The surface covered by this nanobody lay along an exposed strand of the toluene 1,2-dioxygenase system ferredoxin subunit from Actinomycetota, together with an adjoining loop and the edge of a neighboring strand. Like the target as a whole, it was rich in acidic residues, with hydrophobic side chains and an arginine among them.

Target sequence: MSAQVVAARDDLELGETLRLELDGADGSLVEVALVRAEDGEYYAINDICSHGQVSLSEGEVDGTTVECWLHGSTFDLRTGKPLSLPATRPVPVYPVSYDGDNVLVDVDAPLAAHQNV

Starting nanobody: EVQLLESGGGLVQPGGSLRLSCAASGFTSSKRFMSWVRQAPGKGPEWVSGILRSSKNAYYARSVKGRFTISRDNSKNTLYLQMNSLRAEDTAVYYCARSWHATVSMRLGSPEDYRGQGTLVTVSS

Computed backbone of the complex, before any changes:
């Protein structure tokens, strides 16, 4: 199916995160980190760090990146690409859209999850 | 002075309903993440439900989802918890809390900065 309403636009302040459990169209449970980055925009990435099994929503947001608290790997919220070691694989990024005051996330259409170099 | 006053607790039979209230004073509750936390005898605190700043989005612990409804009346600066289909395991002291962050489900990742005195809910035959 498609995008789900997860928040109002003013529900998070800059740098705040929200951990979500969203249903995929195939009945799977998708753990999502919803982040309002310092650019004022919302981003949605898979909540599980690609290197370890820790929650990225518990990490520190800086600009449009999030840092995994366990080993300090940073990820670009726009692309899911790791920006520092030890992570070498991207995390899935989900489309975020707006409908009036609603923030929507589509877990069935992951964006640019790329293998990092 | 910041104050949170819970009320509405009591003794109820399984399957019954109660509505808890939390009167807030000394701050504007609609500008904060607000939550209900409960503590059963001999157990640690358990997050029950939270409401985001807009009041349009609310979150619930799995154990209460579908049975409890959090809401807020901004004209009265008051938070509510409607509890339906109550079970013996819902017996606890229920606290209203003001929080810095919303964390969906089982992680109360942010310290609350104020909590009320609590109201006792007993679900028993």
């Amino acid at each position: 199916m498609s995008a789900q309403v997860v928040a109002a636009r003013d529900d998070l302040e800059l740098g705040e995160t929200l951990r979500l459990e969203l249903d995929g169209a195939d009945g799977s449970l998708v753990e999502v980190a919803l982040v309002r980055a310092e650019d004022g925009e919302y981003y949605a990435i898979n909540d599980i760090c690609s290197h370890g099994q820790v929650s990225l929503s518990e990490g520190e947001v800086d600009g449009t990146t999030v840092e995994c608290w366990l080993h300090g790997s940073t990820f670009d919220l726009r692309t899911g690409k790791p920006l520092s070691l030890p992570a070498t694989r991207p995390v899935p990024v989900y489309p975020v859209s707006y409908d009036g005051d609603n923030v929507l996330v589509d877990v069935d259409a992951p964006l640019a999850a790329h293998q990092n170099v | 002075e910041v104050q949170l006053l819970e009320s509405g607790g009591g003794l109820v039979q399984p399957g019954g309903s109660l509505r808890l209230s939390c009167a807030a004073s000394g701050f504007t509750s609609s500008k904060r993440f607000m939550s209900w936390v409960r503590q059963a005898p001999g157990k640690g605190p358990e997050w029950v439900s939270g409401i985001l700043r807009s009041s349009k989005n609310a979150y619930y612990a799995r154990s209460v989802k579908g049975r409890f409804t959090i809401s807020r009346d901004n004209s009265k600066n008051t938070l509510y918890l409607q509890m339906n289909s109550l079970r013996a395991e819902d017996t606890a002291v229920y606290y209203c809390a003001r929080s810095w962050h919303a964390t969906v489900s089982m992680r109360l990742g942010s310290p609350e900065d104020y909590r009320g005195q609590g109201t006792l809910v007993t679900v028993s035959s």

All structures and outcomes here were computed, and none was checked by experiment. Numbering is sequential along each chain and follows no antibody scheme. Each variant was made by mutating the incumbent, the best nanobody so far.

At the start, the binder's CDR2 gathered around target D11, with L52 resting against it and R53, S54 and N57 forming hydrogen bonds to it. In CDR3, V104 lay against target L18, and R107 sat near the similarly charged target R19.

The first variant combined F33Y in CDR1 with L52Y and N57G in CDR2, and was predicted to destabilize the complex. F33 had only grazed the target, whereas L52 had touched target D11 and L18, and N57 had touched target A7 and hydrogen-bonded to D11. Glycine removed that side chain, but without a reliable model of the new complex, the loss could not be traced to one mutation.

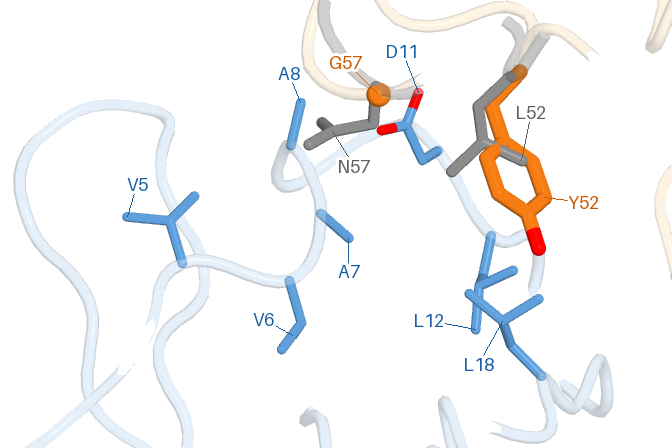
L52Y and N57G are overlaid on the earlier pose near target A7, D11 and L18, with old side chains gray, new ones orange and target residues blue. Here and below, any dashes link polar atoms that lie close in one sampled model; only those that persist from model to model count as bonds in the text.

L52Y was then tried alone, and its predicted effect was negative. The variant could not be placed with confidence. A plausible inference was that the space beside target D11 and L18 suited leucine better than a larger, rigid aromatic ring.

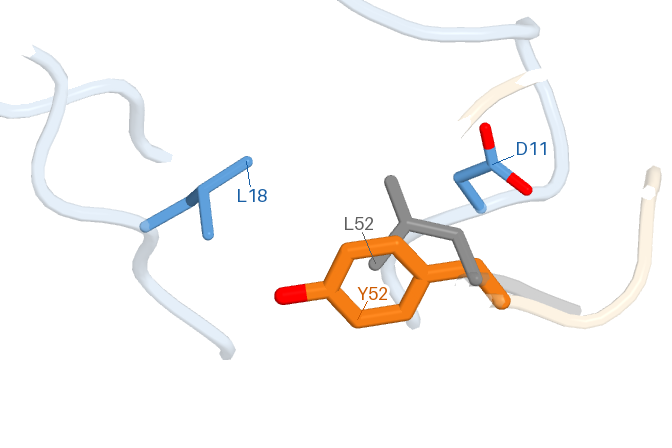
L52Y is superimposed on the earlier pose beside target D11 and L18.

With R107F in CDR3, computed binding went down. Phenylalanine removed a positive charge near target R19, yet no dependable binding geometry emerged. Relieving an apparent repulsion was evidently not enough, at least with this bulky replacement.

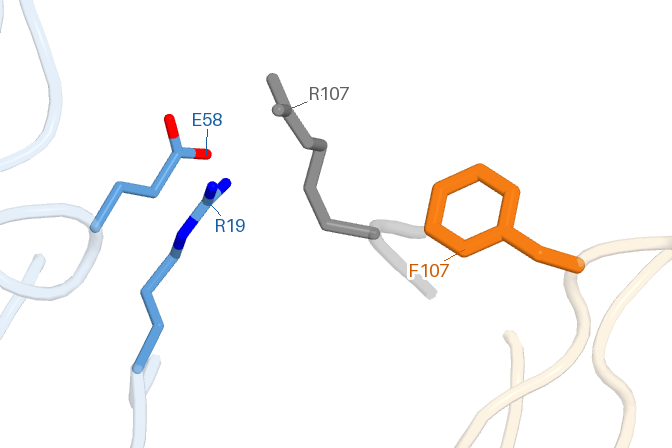
R107F is laid onto the earlier pose with target R19 and E58.

The combination of S54N, V104E and R107Y was computed to be unfavorable. It altered a serine that had hydrogen-bonded to target D11, put a carboxylate where valine had met target L18, and again introduced a ring at 107. An acid seemed poorly suited to a hydrophobic contact, although the uncertain placement left this untested.

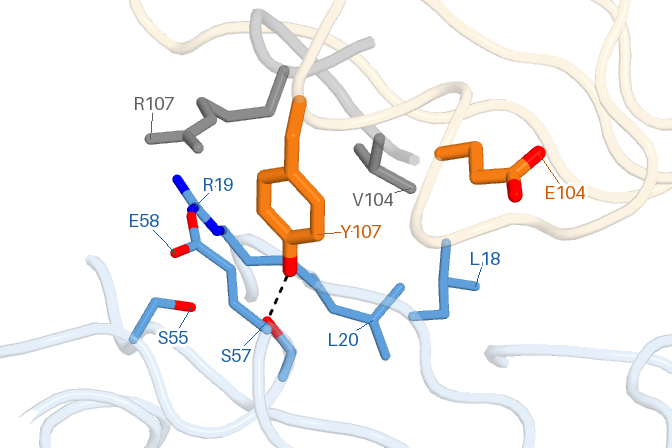
R107Y and V104E appear with target L18, R19, L20 and E58.

Next came S105T, R107G and P111K, which together were predicted to stabilize the complex. Neither S105 nor P111 had held a lasting contact; now T105 leaned on target R19 and K111 formed a salt bridge with target E58. G107 shed the charge near target R19 and just brushed target E21. These changes apparently outweighed the loss of the hydrogen bond from N57 to target D11, and the variant replaced the starting design as the incumbent.

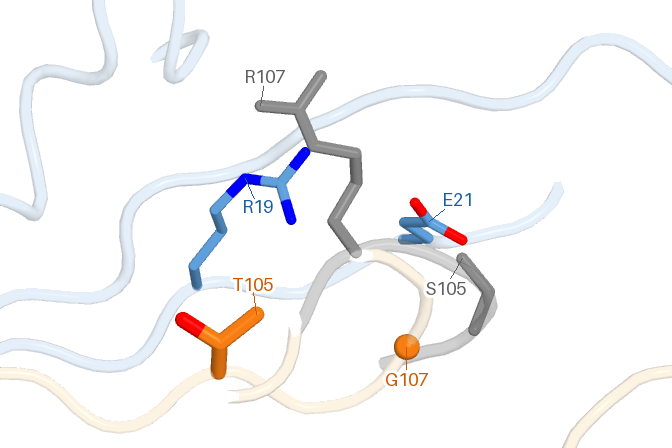
R107G and S105T are shown near target R19 and E21, with the old binder laid onto the new pose.

The single CDR3 mutation L108R was expected to enhance affinity and was carried forward. The backbone hydrogen bond to target R19 survived, while the new side chain formed salt bridges with target E21 and E31. Pairing with these carboxylates probably more than repaid the cost of bringing a positive charge near target R19.

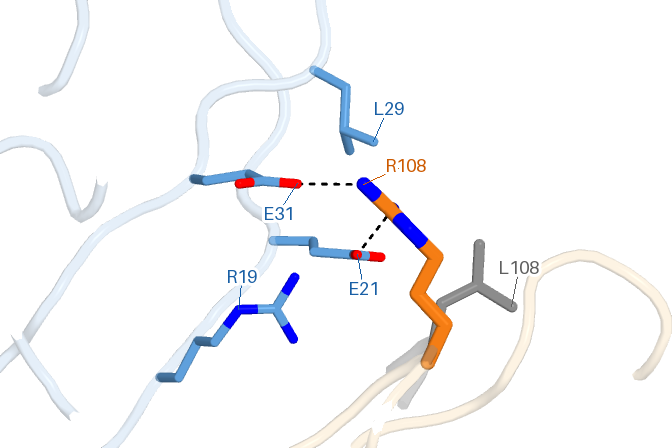
L108R is shown among target R19, E21, L29 and E31.

Computed binding went up with N57I, A102K and T103R, and all three were kept. In CDR2, I57 extended the old contact with target A7 to V6, a reasonable match between aliphatic groups. In CDR3, K102 preserved the main-chain hydrogen bond with target T17. R103 gave up threonine's hydrogen bonds to target T17 and S57 and bonded to the backbone of target E58 instead. The individual contributions were not separated.

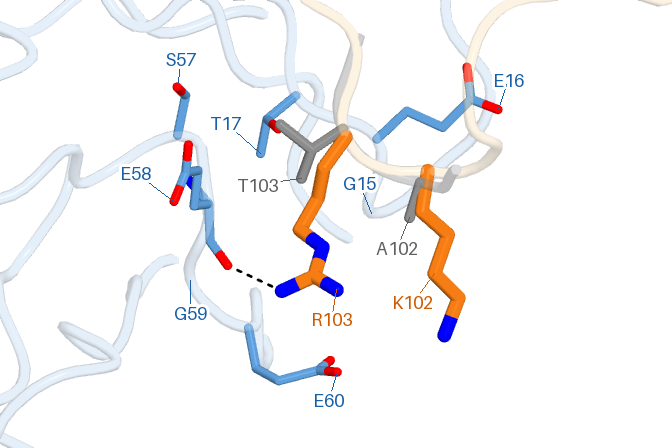
T103R and A102K are drawn with target T17, S57, E58 and their neighbors.

For L52T, K102E and M106Y, the predicted effect was negative. T52 gained a hydrogen bond to target D11 but lost leucine's contacts with target A7 and L18. E102 and Y106 kept their main-chain bonds, and the tyrosine touched target L18 as well as L20. Reduced packing at 52, or an added acid facing an acidic target, may have offset the gains.

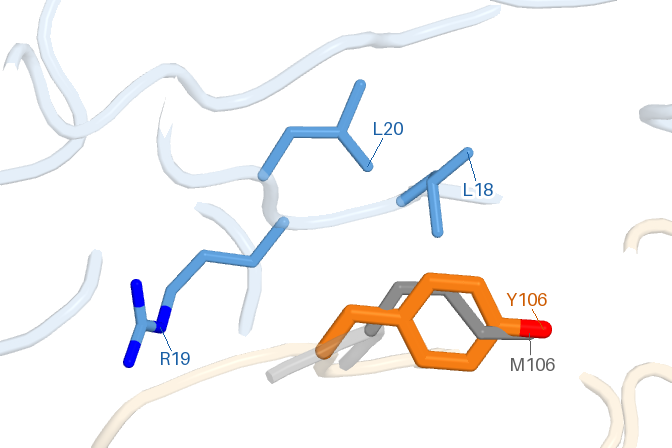
M106Y is seen beside target L18, R19 and L20.

A variant carrying L52N, Y59V and K111N was predicted to destabilize the complex severely. L52 had rested on target A7, D11 and L18, while Y59 had covered target V6 and L20 and hydrogen-bonded to the V6 backbone. K111 by then made only glancing contact with target E58. No trustworthy pose was obtained, but the two CDR2 mutations seemed to put the most at stake.

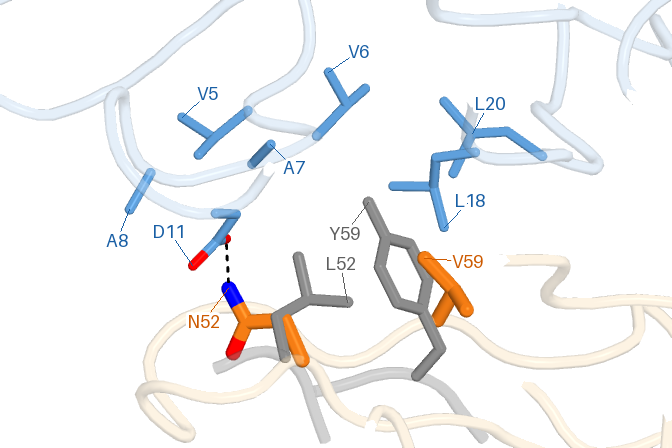
L52N and Y59V appear with target V6, A7, D11, L18 and L20.

The CDR3 mutations V104I, M106F and S110A were computed to be favorable and entered the incumbent. I104 kept valine's contact with target L18 and its main-chain bonds to target T17 and R19. F106 also retained its main-chain pairing, but lay on target L18 where methionine had touched L20. A110, like the serine, made no lasting contact. Nearby, R108 exchanged its salt bridge with target E21 for a backbone hydrogen bond. Fuller burial of target L18 was a likely source of the gain.

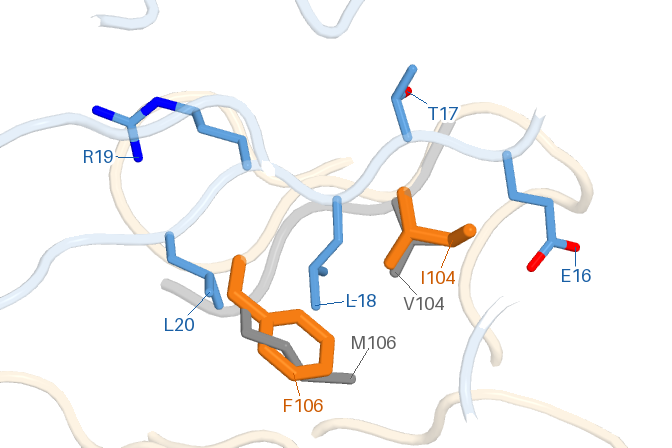
M106F and V104I are shown along target residues E16 to L20.

T105H left computed binding essentially unchanged. Histidine stayed against target R19 and added hydrogen bonds to it and to target E58, while R108 lost its backbone bond to target R19. The changes may have canceled, and the incumbent kept threonine.

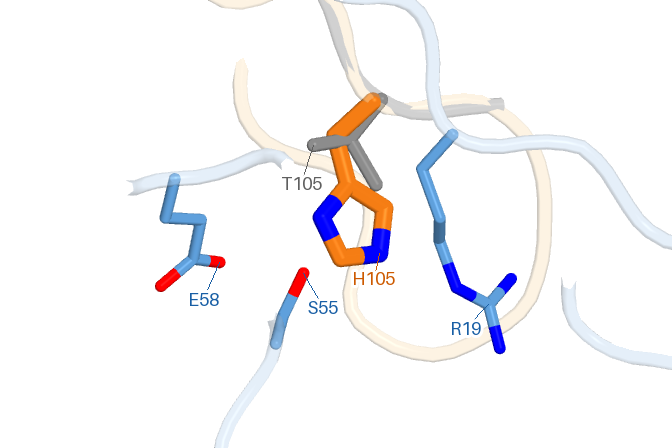
T105H is drawn with target R19, S55 and E58.

Together, R53Y, T105Y and F106E were expected to reduce affinity sharply. R53 had formed a salt bridge with target E16, which tyrosine could not reproduce. T105 had touched target R19, and F106 had covered target L18, a poor partner for glutamate. These explanations remained inferences because the variant had no well-defined pose.

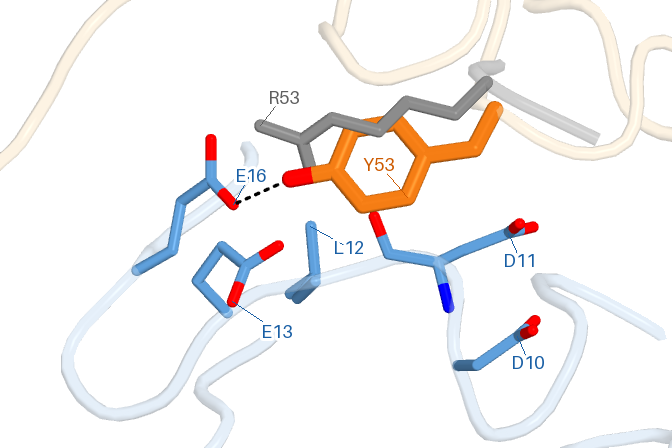
R53Y appears near target D11, E13 and E16.

The set K56A, R103Q and F106A was computed to be unfavorable. A56 lost the salt bridge to target D101, and Q103 lacked the one that arginine had by now formed with target E60. A106 kept its main-chain bond to target R19 but no longer reached L18, from which binder F33 also withdrew. Charge pairing and hydrophobic cover thus diminished together.

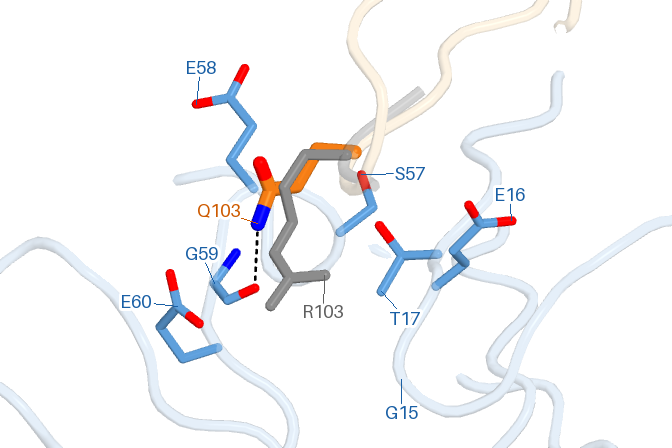
R103Q is shown with target G15, E58, G59 and E60.

When L52H, R53Y and S54E were introduced, computed binding went down steeply. The three original residues had all engaged target D11. The new arrangement could not be modeled reliably, but removing a positive charge and placing glutamate by that aspartate would be expected to worsen the electrostatic match.

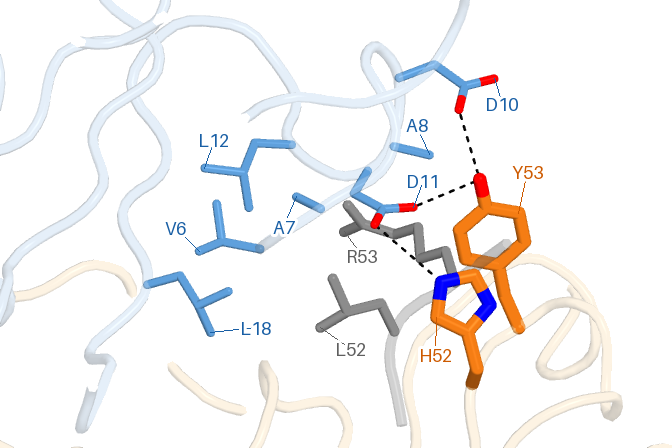
R53Y and L52H are drawn beside target A7, D11 and L18.

The predicted effect of I57D, R103L and R108N was strongly negative. Aspartate replaced a hydrophobic contact with target V6 and A7, and the arginines that had paired with target E60 and E31 were removed. The binder's placement was uncertain, though so large a shift toward negative charge plausibly disfavored this acidic surface.

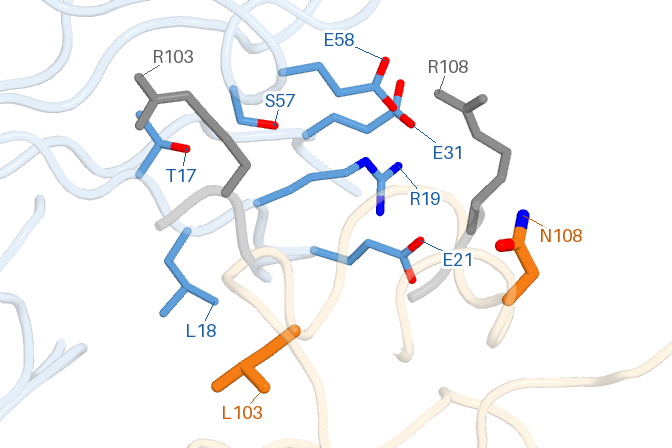
R103L and R108N are overlaid on the earlier pose near target T17, R19, E21, E31 and E58.

Another variant, with F33M, R53N and I57V, was expected to reduce affinity. M33 held on to target L12 but lost L18. N53 preserved the hydrogen bonds to target D11 while giving up the E16 salt bridge and the E13 contact. Since V57 still touched target V6 and A7, the other two mutations were the likelier causes.

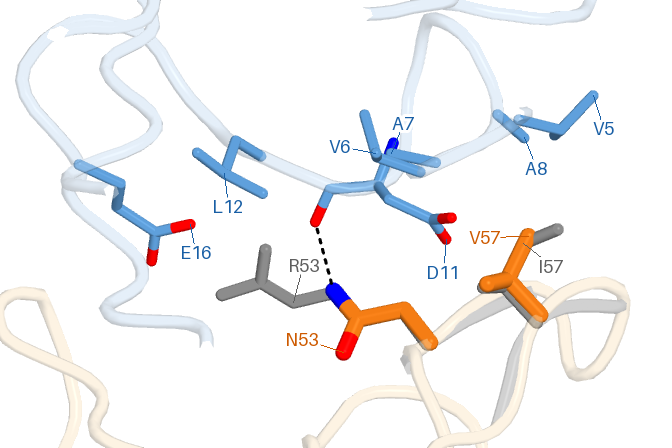
I57V and R53N appear with target V6, A7, D11 and E16.

K56M, R103K and F106H were jointly computed to be highly unfavorable. The salt bridges to target D101 and E60 disappeared, even though lysine retained the charge at 103. H106 made the same contacts as phenylalanine, although its more polar ring may have suited target L18 less well. The contacts did not fully explain the size of the drop.

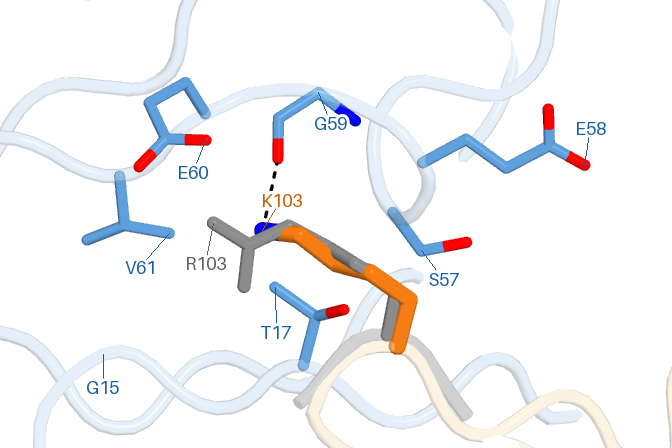
R103K is seen near target G15, E58, G59 and E60.

The combination of A58T, W100P and R103N was predicted to stabilize the complex and became the incumbent. N103 gave up the salt bridge to target E60 and the bond to G15, but hydrogen-bonded to target T17 and the backbones of S57 and G59. Binder positions 58 and 100 had no persistent target contact before or after. Proline might have restrained CDR3, so the gain could not be assigned to asparagine alone.

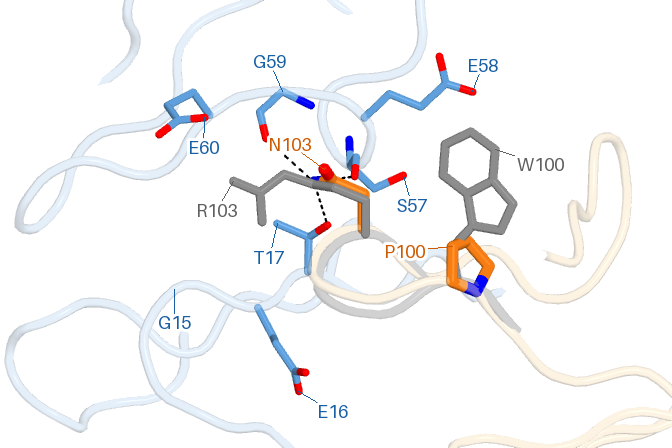
R103N and W100P are shown with target T17, S57, E58, G59 and E60.

This variant was the best overall, with a confidently modeled interface and computed binding far above that of the starting design. It carried N57I, A58T, W100P, A102K, T103N, V104I, S105T, M106F, R107G, L108R, S110A and P111K.

Final nanobody: EVQLLESGGGLVQPGGSLRLSCAASGFTSSKRFMSWVRQAPGKGPEWVSGILRSSKITYYARSVKGRFTISRDNSKNTLYLQMNSLRAEDTAVYYCARSPHKNITFGRGAKEDYRGQGTLVTVSS

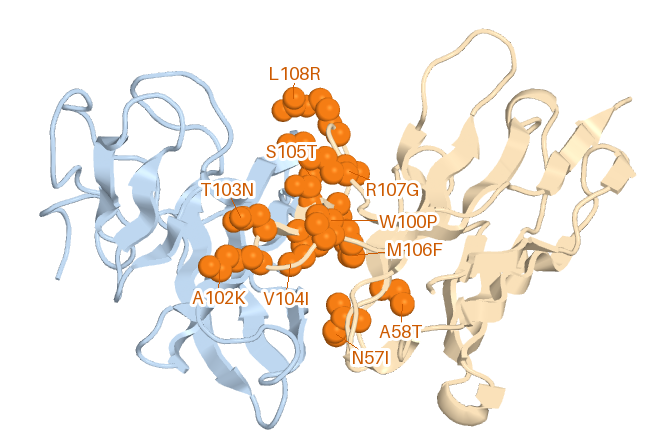
The whole final complex is shown with the target pale blue, the binder pale orange and side chains that differ from the start as orange spheres.

Against this target, the predictions favored a CDR3 whose main chain at 102, 104 and 106 paired with target T17 and R19. They favored hydrophobic cover for target L18 from binder F33, L52, I104 and F106, with I57 and Y59 over the patch formed by target V6, A7 and L20. Binder R53 and S54 supplied hydrogen bonds to target D11, while at 103 a neutral hydrogen-bonding side chain sufficed.

Around this core, the favored design set positive side chains against target acids: R53 with E16, K56 with D101, R108 with E31, K111 with E58, and framework R62 and K65 with D23. The predictions argued most directly against tyrosine at 52 and phenylalanine at 107. With less certainty, because the mutations came in groups, they also argued against polar replacements in the hydrophobic patch, added acidic residues, and removal of the positive charges at 53, 56 and 108.